Designing a minibinder for a Halobacillus thioesterase

An aspartate sits partway along a helix at the heart of this site, a negative charge among mostly uncharged neighbours. It belongs to the target, a PaaI family thioesterase from Halobacillus. The binder has 80 residues and meets the target through a short strand, a long loop and its helices. Every structure and effect described here is a computational prediction, evaluated where the two proteins meet, and none is measured.

Target sequence: MRSSSSFFAHIGFNKQIDENGRLVLNLPITKELLTETGDIPTGLFSTMLDIIIGSTIAEEVQQSTSTLSLNLHYFNLKNLGPYTSTASITYRDNKIITGEGIIRNTHGEIAAKAAGTFKILSPATEGR

Starting binder: QNFTVNPSKQFGALGFVDVLPEDPDREKYLEEGIESLKQFKKDVEKHPSLSPKQRKAFLEAADIKIKFHEFELKEARESQ

Folding the sequences together gives this model.
């Protein structure tokens, strides 16, 4: 089946691993992603941060995760894409992990950040 | 530029998931994530204390996250 041309209508997030093994999330900006005033919608940055923190945690613990809470700060919503995002784990116990993430614009400036709480989806595959 | 929203309040689980590609329950978790995000939208829409700016931000984020999971689910189903 031919791939749909709606890929950019579904955002366009791109995950990669950098030279140090760190997960990086990229987002090039197309006009369809912008508000009527040409700015970044806050939901786009919220989703980007949810993805990068959750994916960083899932990769580290090798288990799928679910987001319990996310606390966001937006510093600059002007379109200065493309954007990159990274995250780190800040605390973990048996079931609950916290992390924080940042989004940087094309100039390397922080555009948004978040801290979040995530749970590991159970059961971890027993025998796997 | 001004802060637009700081949504520090919790409404239970937000519902977004990050499901490993090899997880044998991948389709199940994605489906559950979408349903949880849809319920989260309903909770946001009826929440009596949200400012208009907070409500807009939560709904917008949930819609984007649902679209993201719907794409992931389509891919998972097509690659069987």
């Amino acid at each position: 089946m031919r791939s749909s041309s709606s890929f950019f209508a579904h955002i366009g997030f791109n995950k990669q691993i950098d030279e140090n093994g760190r997960l990086v999330l990229n987002l090039p900006i197309t006009k369809e992603l912008l508000t009527e005033t040409g700015d970044i919608p806050t939901g786009l940055f919220s989703t980007m941060l949810d993805i990068i923190i959750g994916s960083t945690i899932a990769e580290e613990v090798q288990q799928s995760t679910s987001t319990l809470s996310l606390n966001l700060h937006y510093f600059n919503l002007k379109n200065l894409g493309p954007y990159t995002s990274t995250a780190s784990i800040t605390y973990r116990d048996n079931k609950i992990i916290t992390g924080e993430g940042i989004i940087r614009n094309t100039h390397g400036e922080i555009a948004a950040k978040a801290a979040g709480t995530f749970k590991i989806l159970s059961p971890a595959t027993e025998g796997r | 530029q001004n802060f637009t929203v700081n949504p520090s309040k919790q409404f239970g689980a937000l519902g977004f998931v990050d499901v490993l590609p090899e997880d044998p329950d991948r389709e199940k978790y994605l489906e559950e994530g979408i349903e949880s995000l849809k319920q989260f939208k309903k909770d946001v829409e009826k929440h009596p204390s949200l400012s208009p700016k907070q409500r807009k931000a939560f709904l917008e984020a949930a819609d984007i996250k649902i679209k993201f999971h719907e794409f992931e689910l389509k891919e998972a189903r097509e690659s069987q």

Each step makes substitutions in the parent, the best design so far, and is judged against it.

1. Problem: What does K65Y, in the binder's third helix, do to the starting design? Solution: Predicted affinity falls sharply. Binder Lys65 lies against target Thr47 and forms a salt bridge with Asp50, whereas tyrosine keeps only Thr47. Binder Leu14 also loses its backbone hydrogen bond to target Thr67. Leaving the aspartate without a positive partner is a likely cause, and the lysine stays.

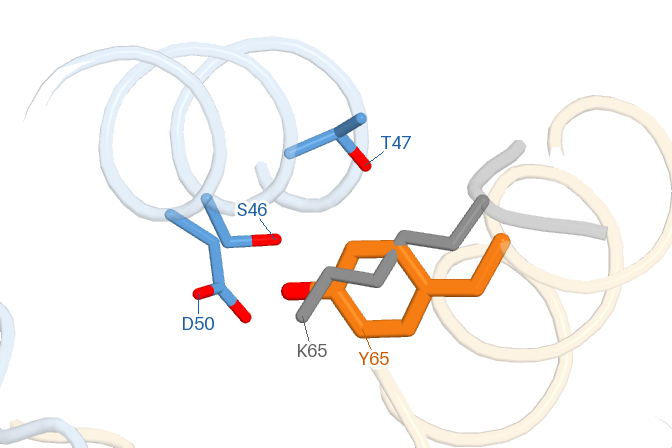
K65Y beside target Ser46, Thr47 and Asp50, with the old side chain gray, the new one orange and the target's residues blue. These views use one predicted model apiece and draw its polar contacts as dashes; a bond that most other predictions lack is treated as absent in the text.

2. Problem: How does P7Y fare in the binder's first helix? Solution: Predicted affinity is about the same. Proline touches target Leu72. Tyrosine adds Ser46 and Leu70 and makes a backbone hydrogen bond with Leu70. The extra contacts bring no clear benefit, for reasons they do not reveal, and the parent is kept.

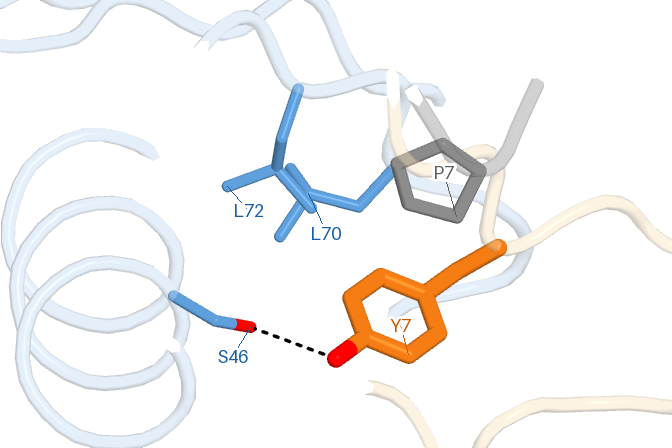
P7Y near target Ser46, Leu70 and Leu72, with the old binder laid onto the new pose.

3. Problem: What follows from F68P in the third helix? Solution: The design is predicted to bind worse. Binder Phe68 rests on target Phe13 and Ile51, while proline meets Phe7 and Phe8 instead. Proline offers less nonpolar surface and tends to distort helices, either of which could explain the loss. It is not kept.

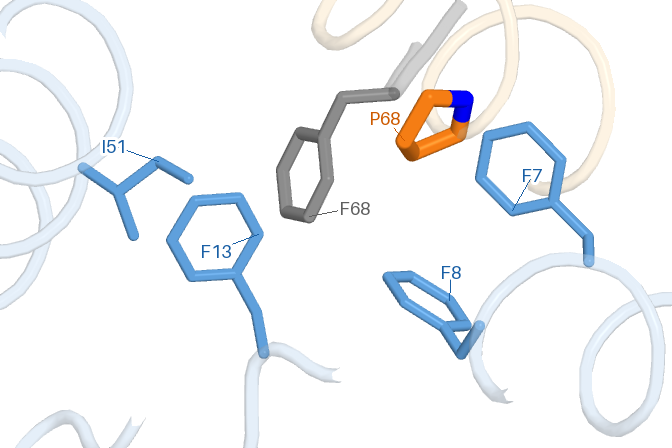
F68P among target Phe7, Phe8, Phe13 and Ile51.

4. Problem: What is the effect of D18Y in the binder's long loop? Solution: Predicted affinity rises. Tyrosine gives up the aspartate's hydrogen bonds to target Ser55 but still lies against Gly54 and Ser55 and keeps the backbone bond with Thr65. It also reaches Ala58 and forms hydrogen bonds with Lys15 and Glu59. The small residues on this target helix probably leave room for a ring to lie across them. This design becomes the parent.

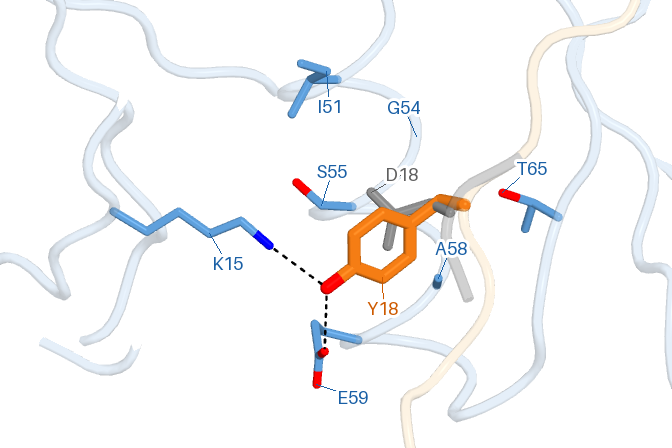
D18Y with target Lys15, Gly54, Ser55, Ala58, Glu59 and Thr65.

5. Problem: What happens when L20Q in the loop is paired with E75R in the third helix? Solution: The pair is predicted to bind much worse. Binder Leu20 packs against target Ala58, Gln62 and Gln63. Glutamine trades the Ala58 packing for hydrogen bonds to the backbone of Ala58 and Gln63. Binder position 75 has no stable contact before or after. Lost nonpolar contact may matter, but so may the charge reversal, and both substitutions are dropped.

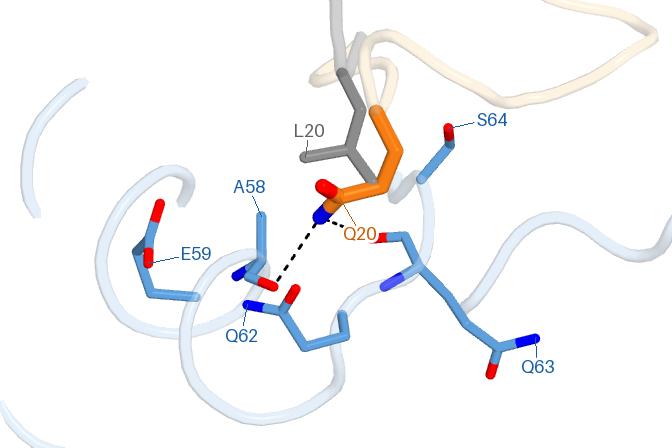
L20Q beside target Ala58, Gln62, Gln63 and Ser64.

6. Problem: How does K65M compare with the parent? Solution: Predicted affinity drops steeply. Methionine resembles lysine in length and flexibility and still touches target Thr47 and Asp50, but it cannot form the salt bridge. Together with the tyrosine result, this suggests that the position needs charge as well as shape. Lys65 stays in the binder.

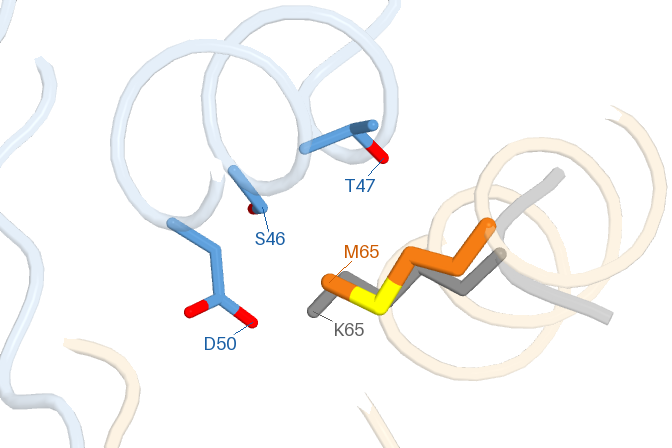
K65M next to target Ser46, Thr47 and Asp50.

7. Problem: What does L14F do in the loop? Solution: It is predicted to bind worse. Leucine sits against Thr67, Ser69 and Leu70 on a target strand, whereas phenylalanine only grazes Leu68 and Leu70. The rigid ring seems unable to settle where the branched chain fits, so leucine is retained.

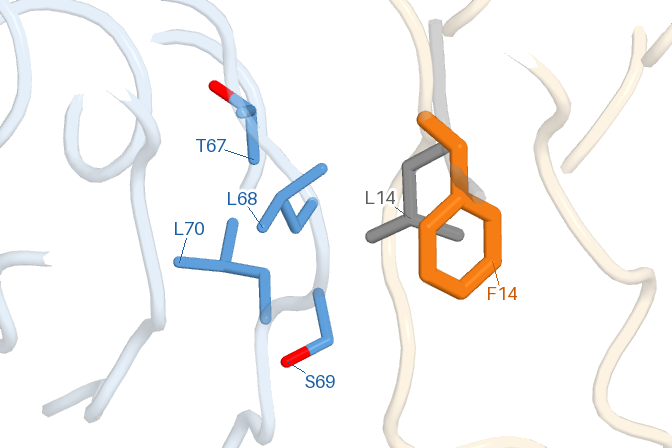
L14F along target Thr67, Leu68, Ser69 and Leu70.

8. Problem: What comes of V5I in the binder's strand together with A13Y in the loop? Solution: Predicted affinity falls a long way. Isoleucine touches target Leu72 and Tyr74 but lacks valine's backbone hydrogen bond with Leu72, and binder Phe3 loses target Leu77. Tyrosine rests on target Leu68, which alanine only brushes. The added bulk may disturb the pairing of binder and target strands, though neither substitution can be blamed alone. Neither is kept.

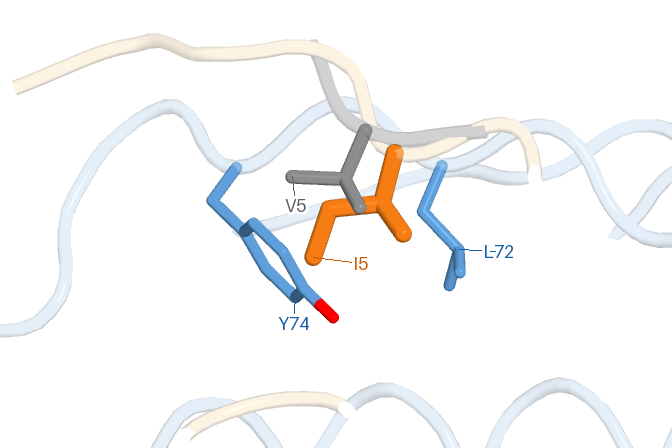
V5I beside target Leu72 and Tyr74.

9. Problem: How does the loop respond to V17E? Solution: The design is predicted to bind far worse. Glutamate keeps valine's contact with target Ser66 and adds Leu121, while binder Tyr18 loses its hydrogen bond to target Glu59. A plausible cost is placing a charge against a leucine with no positive partner. Valine stays.

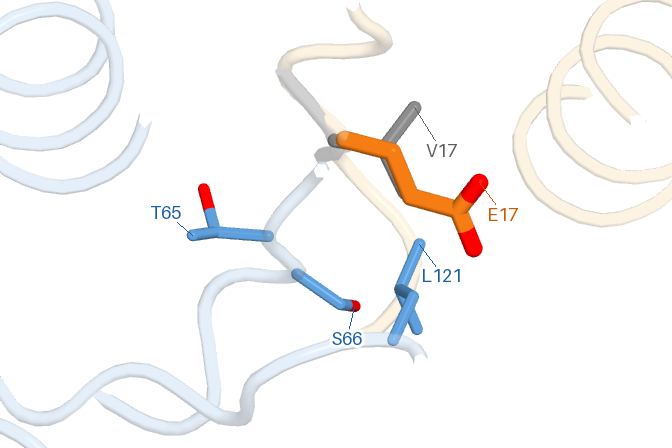
V17E near target Thr65, Ser66 and Leu121.

10. Problem: What do I64F and F68Y do together in the third helix? Solution: The design is predicted to bind better. Binder Phe64 keeps isoleucine's contacts with target Leu44 and Thr47 and extends to Ile11, Pro41 and Gly43. Binder Tyr68 lies on target Phe7 and Ile51, where the parent's phenylalanine touches Phe8. Binder Glu60 gains hydrogen bonds to target Thr42, although Tyr18 loses its bond to target Glu59. The rings probably fill this largely nonpolar patch more fully, but their shares cannot be separated. Both pass into the new parent.

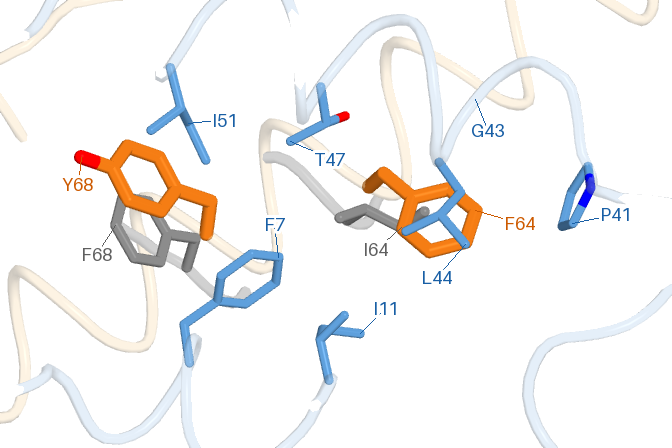
I64F and F68Y against target Phe7, Ile11, Pro41, Gly43, Leu44, Thr47 and Ile51.

11. Problem: What results from L20M in the loop with E60Q in the third helix? Solution: Predicted affinity falls. Methionine preserves leucine's contacts and adds target Glu59. Glutamine keeps the hydrogen bonds to target Thr42 and adds contacts with Pro41 and Gly43, while binder Val17 loses target Leu121. These contacts offer no clear explanation, and the parent stands.

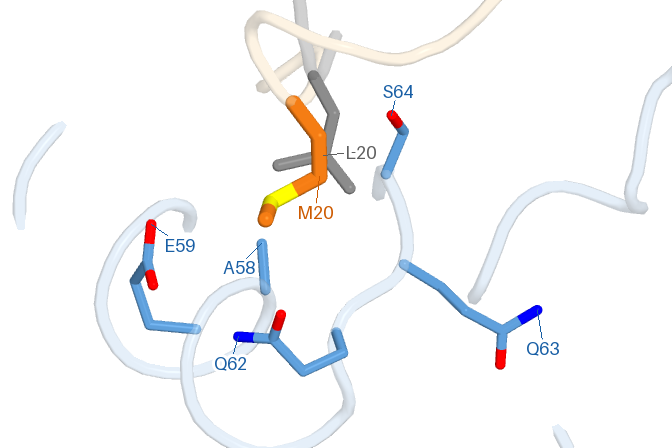
L20M beside target Ala58, Glu59, Gln62, Gln63 and Ser64.

12. Problem: And what does E60Q do alone? Solution: This too is predicted to bind worse. Glutamate's hydrogen bonds to the side chain and backbone of target Thr42 give way to a bond with the Gly43 backbone. Glutamine keeps the Thr42 bonds in step 11 and still loses, so the charged carboxylate itself may be what counts. E60Q could account for that earlier result, leaving the effect of L20M uncertain. Glutamate is retained.

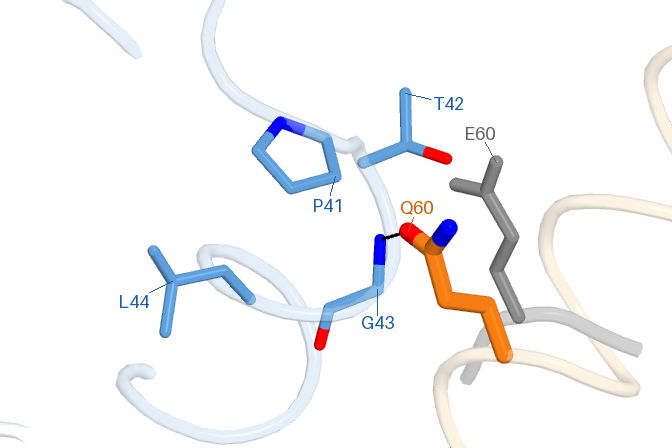
E60Q near target Pro41, Thr42, Gly43 and Leu44.

13. Problem: How do V5F in the strand and F71E in the third helix fare together? Solution: Predicted affinity declines. Phenylalanine at binder position 5 makes only glancing contact with target Leu70 and Leu72, and the backbone hydrogen bonds to Leu72 and Tyr74 disappear from the binder's strand. Glutamate scarcely reaches target Ser6 and Phe7, whereas binder Phe71 covers both and His10. Either weaker strand pairing or lost aromatic packing could be responsible, and both substitutions are discarded.

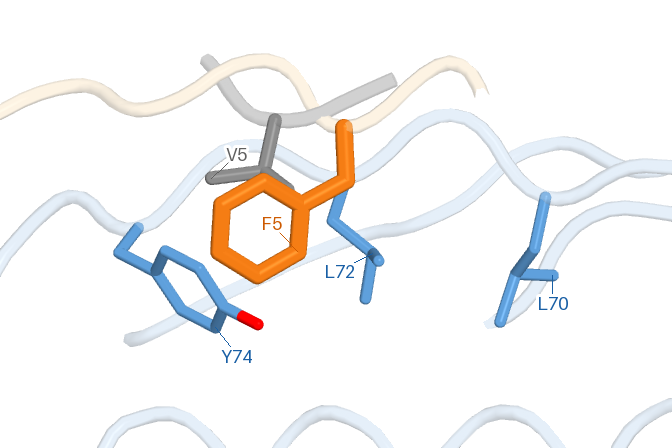
V5F beside target Leu70, Leu72 and Tyr74.

14. Problem: What does N6T do just after the binder's strand? Solution: It is predicted to bind worse. Asparagine rests on target Asn71, while threonine makes no lasting contact. Binder Asn2, Phe3 and Thr4 also lose target Phe75, Thr42 and His73, respectively. This hints that asparagine helps position the whole segment, and it stays.

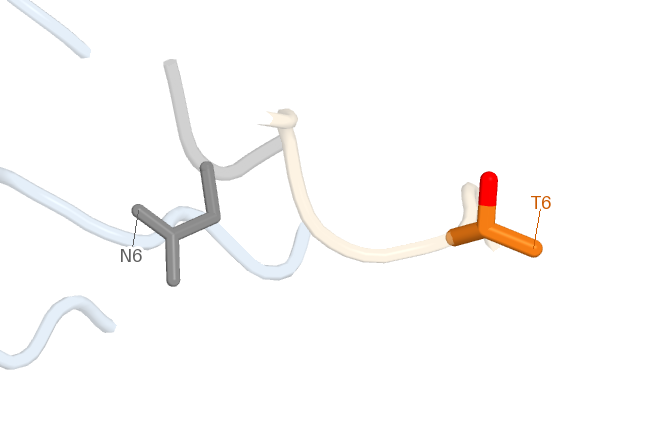
N6T with the old binder laid onto the new pose and no target residue close enough to be drawn.

15. Problem: What is the outcome of F3L in the strand with F64I in the third helix? Solution: Predicted affinity falls sharply. Leucine keeps its packing and backbone bond with target Tyr74 but loses Thr42 and Leu77. Isoleucine loses target Pro41 and Gly43, and the hydrogen bonds from binder Glu60 and Lys65 to target Thr42 and Ser46 also go. Smaller side chains appear to leave this region underfilled, though the cost cannot be divided between them. Both phenylalanines remain.

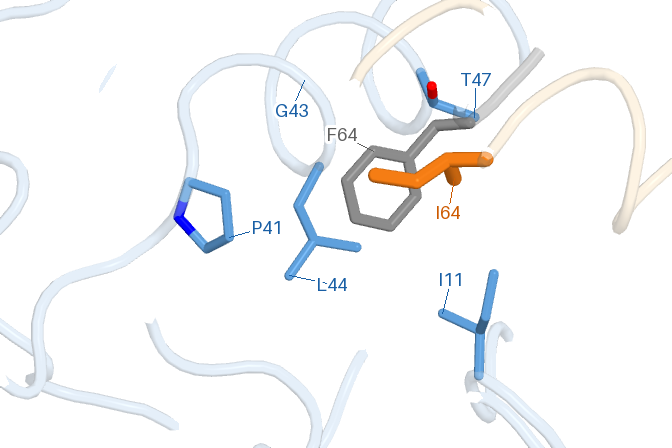
F64I among target Ile11, Pro41, Gly43, Leu44 and Thr47.

16. Problem: What do K67Q and E75H do in the third helix? Solution: The design is predicted to bind about as well as the parent. Glutamine touches target Phe7 just as lysine does. Histidine loses glutamate's salt bridge with target Arg2 and its hydrogen bond to the Ser6 backbone. These bonds near the target's chain end may be worth little, unless the substitutions offset each other. The parent is kept.

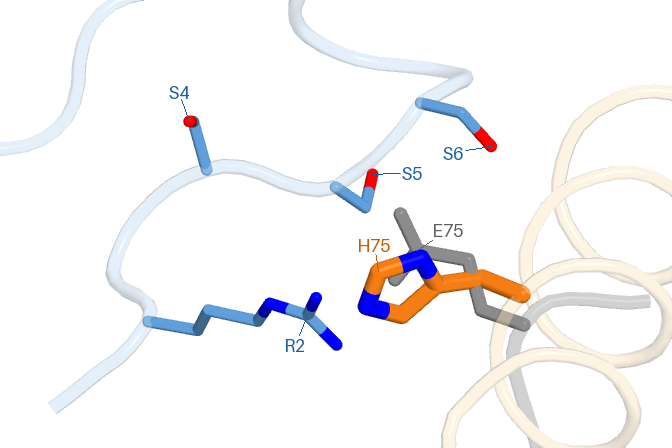
E75H near target Arg2, Ser4, Ser5 and Ser6.

17. Problem: How does L20E fare in the loop? Solution: Predicted affinity falls. Leucine's packing on target Ala58, Gln62 and Gln63 and its backbone bond to Ser64 shrink to faint contact with Ala58 and Ser64. Binder Lys67 and Tyr68 also leave target Phe7. A charged group probably suits this spot less well than a nonpolar one, in keeping with the glutamine result. Leucine stays.

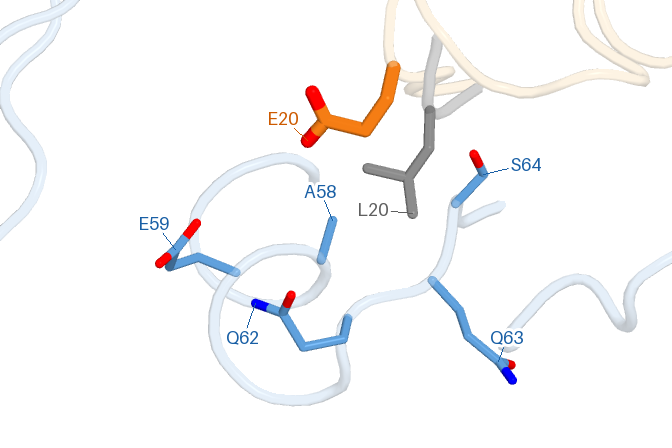
L20E beside target Ala58, Glu59, Gln62, Gln63 and Ser64.

The best design is the one from step 10, carrying D18Y, I64F and F68Y. It is predicted to bind far better than the start, and its modelled interface is a confident one.

Final binder: QNFTVNPSKQFGALGFVYVLPEDPDREKYLEEGIESLKQFKKDVEKHPSLSPKQRKAFLEAADFKIKYHEFELKEARESQ

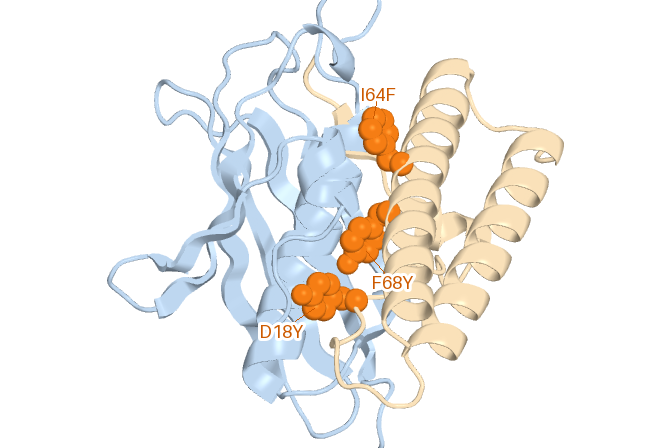
The whole final complex, with the target pale blue, the binder pale orange and the side chains that differ from the start as orange spheres.

What does this target want from a binder? The predictions favor a positive side chain at binder position 65, paired with target Asp50, and aromatic rings around it: Phe64 and Tyr68 together over the patch that includes target Phe7, Ile11, Leu44 and Ile51, and Tyr18 across target Gly54, Ser55 and Ala58. They also favor glutamate at position 60, facing target Thr42.

Along the target's strands, the favored arrangement keeps backbone hydrogen bonds from binder Phe3, Val5, Phe16 and Tyr18, with asparagine at position 6 and aliphatic side chains at 14, 17 and 20. Phe3, Val5 and Phe71 look worth keeping, although they are changed only in pairs, while positions 7, 67 and 75 seem more tolerant. The predictions argue against neutralizing position 60 or 65, placing glutamate at 17 or 20, putting phenylalanine at 14, or introducing proline at 68.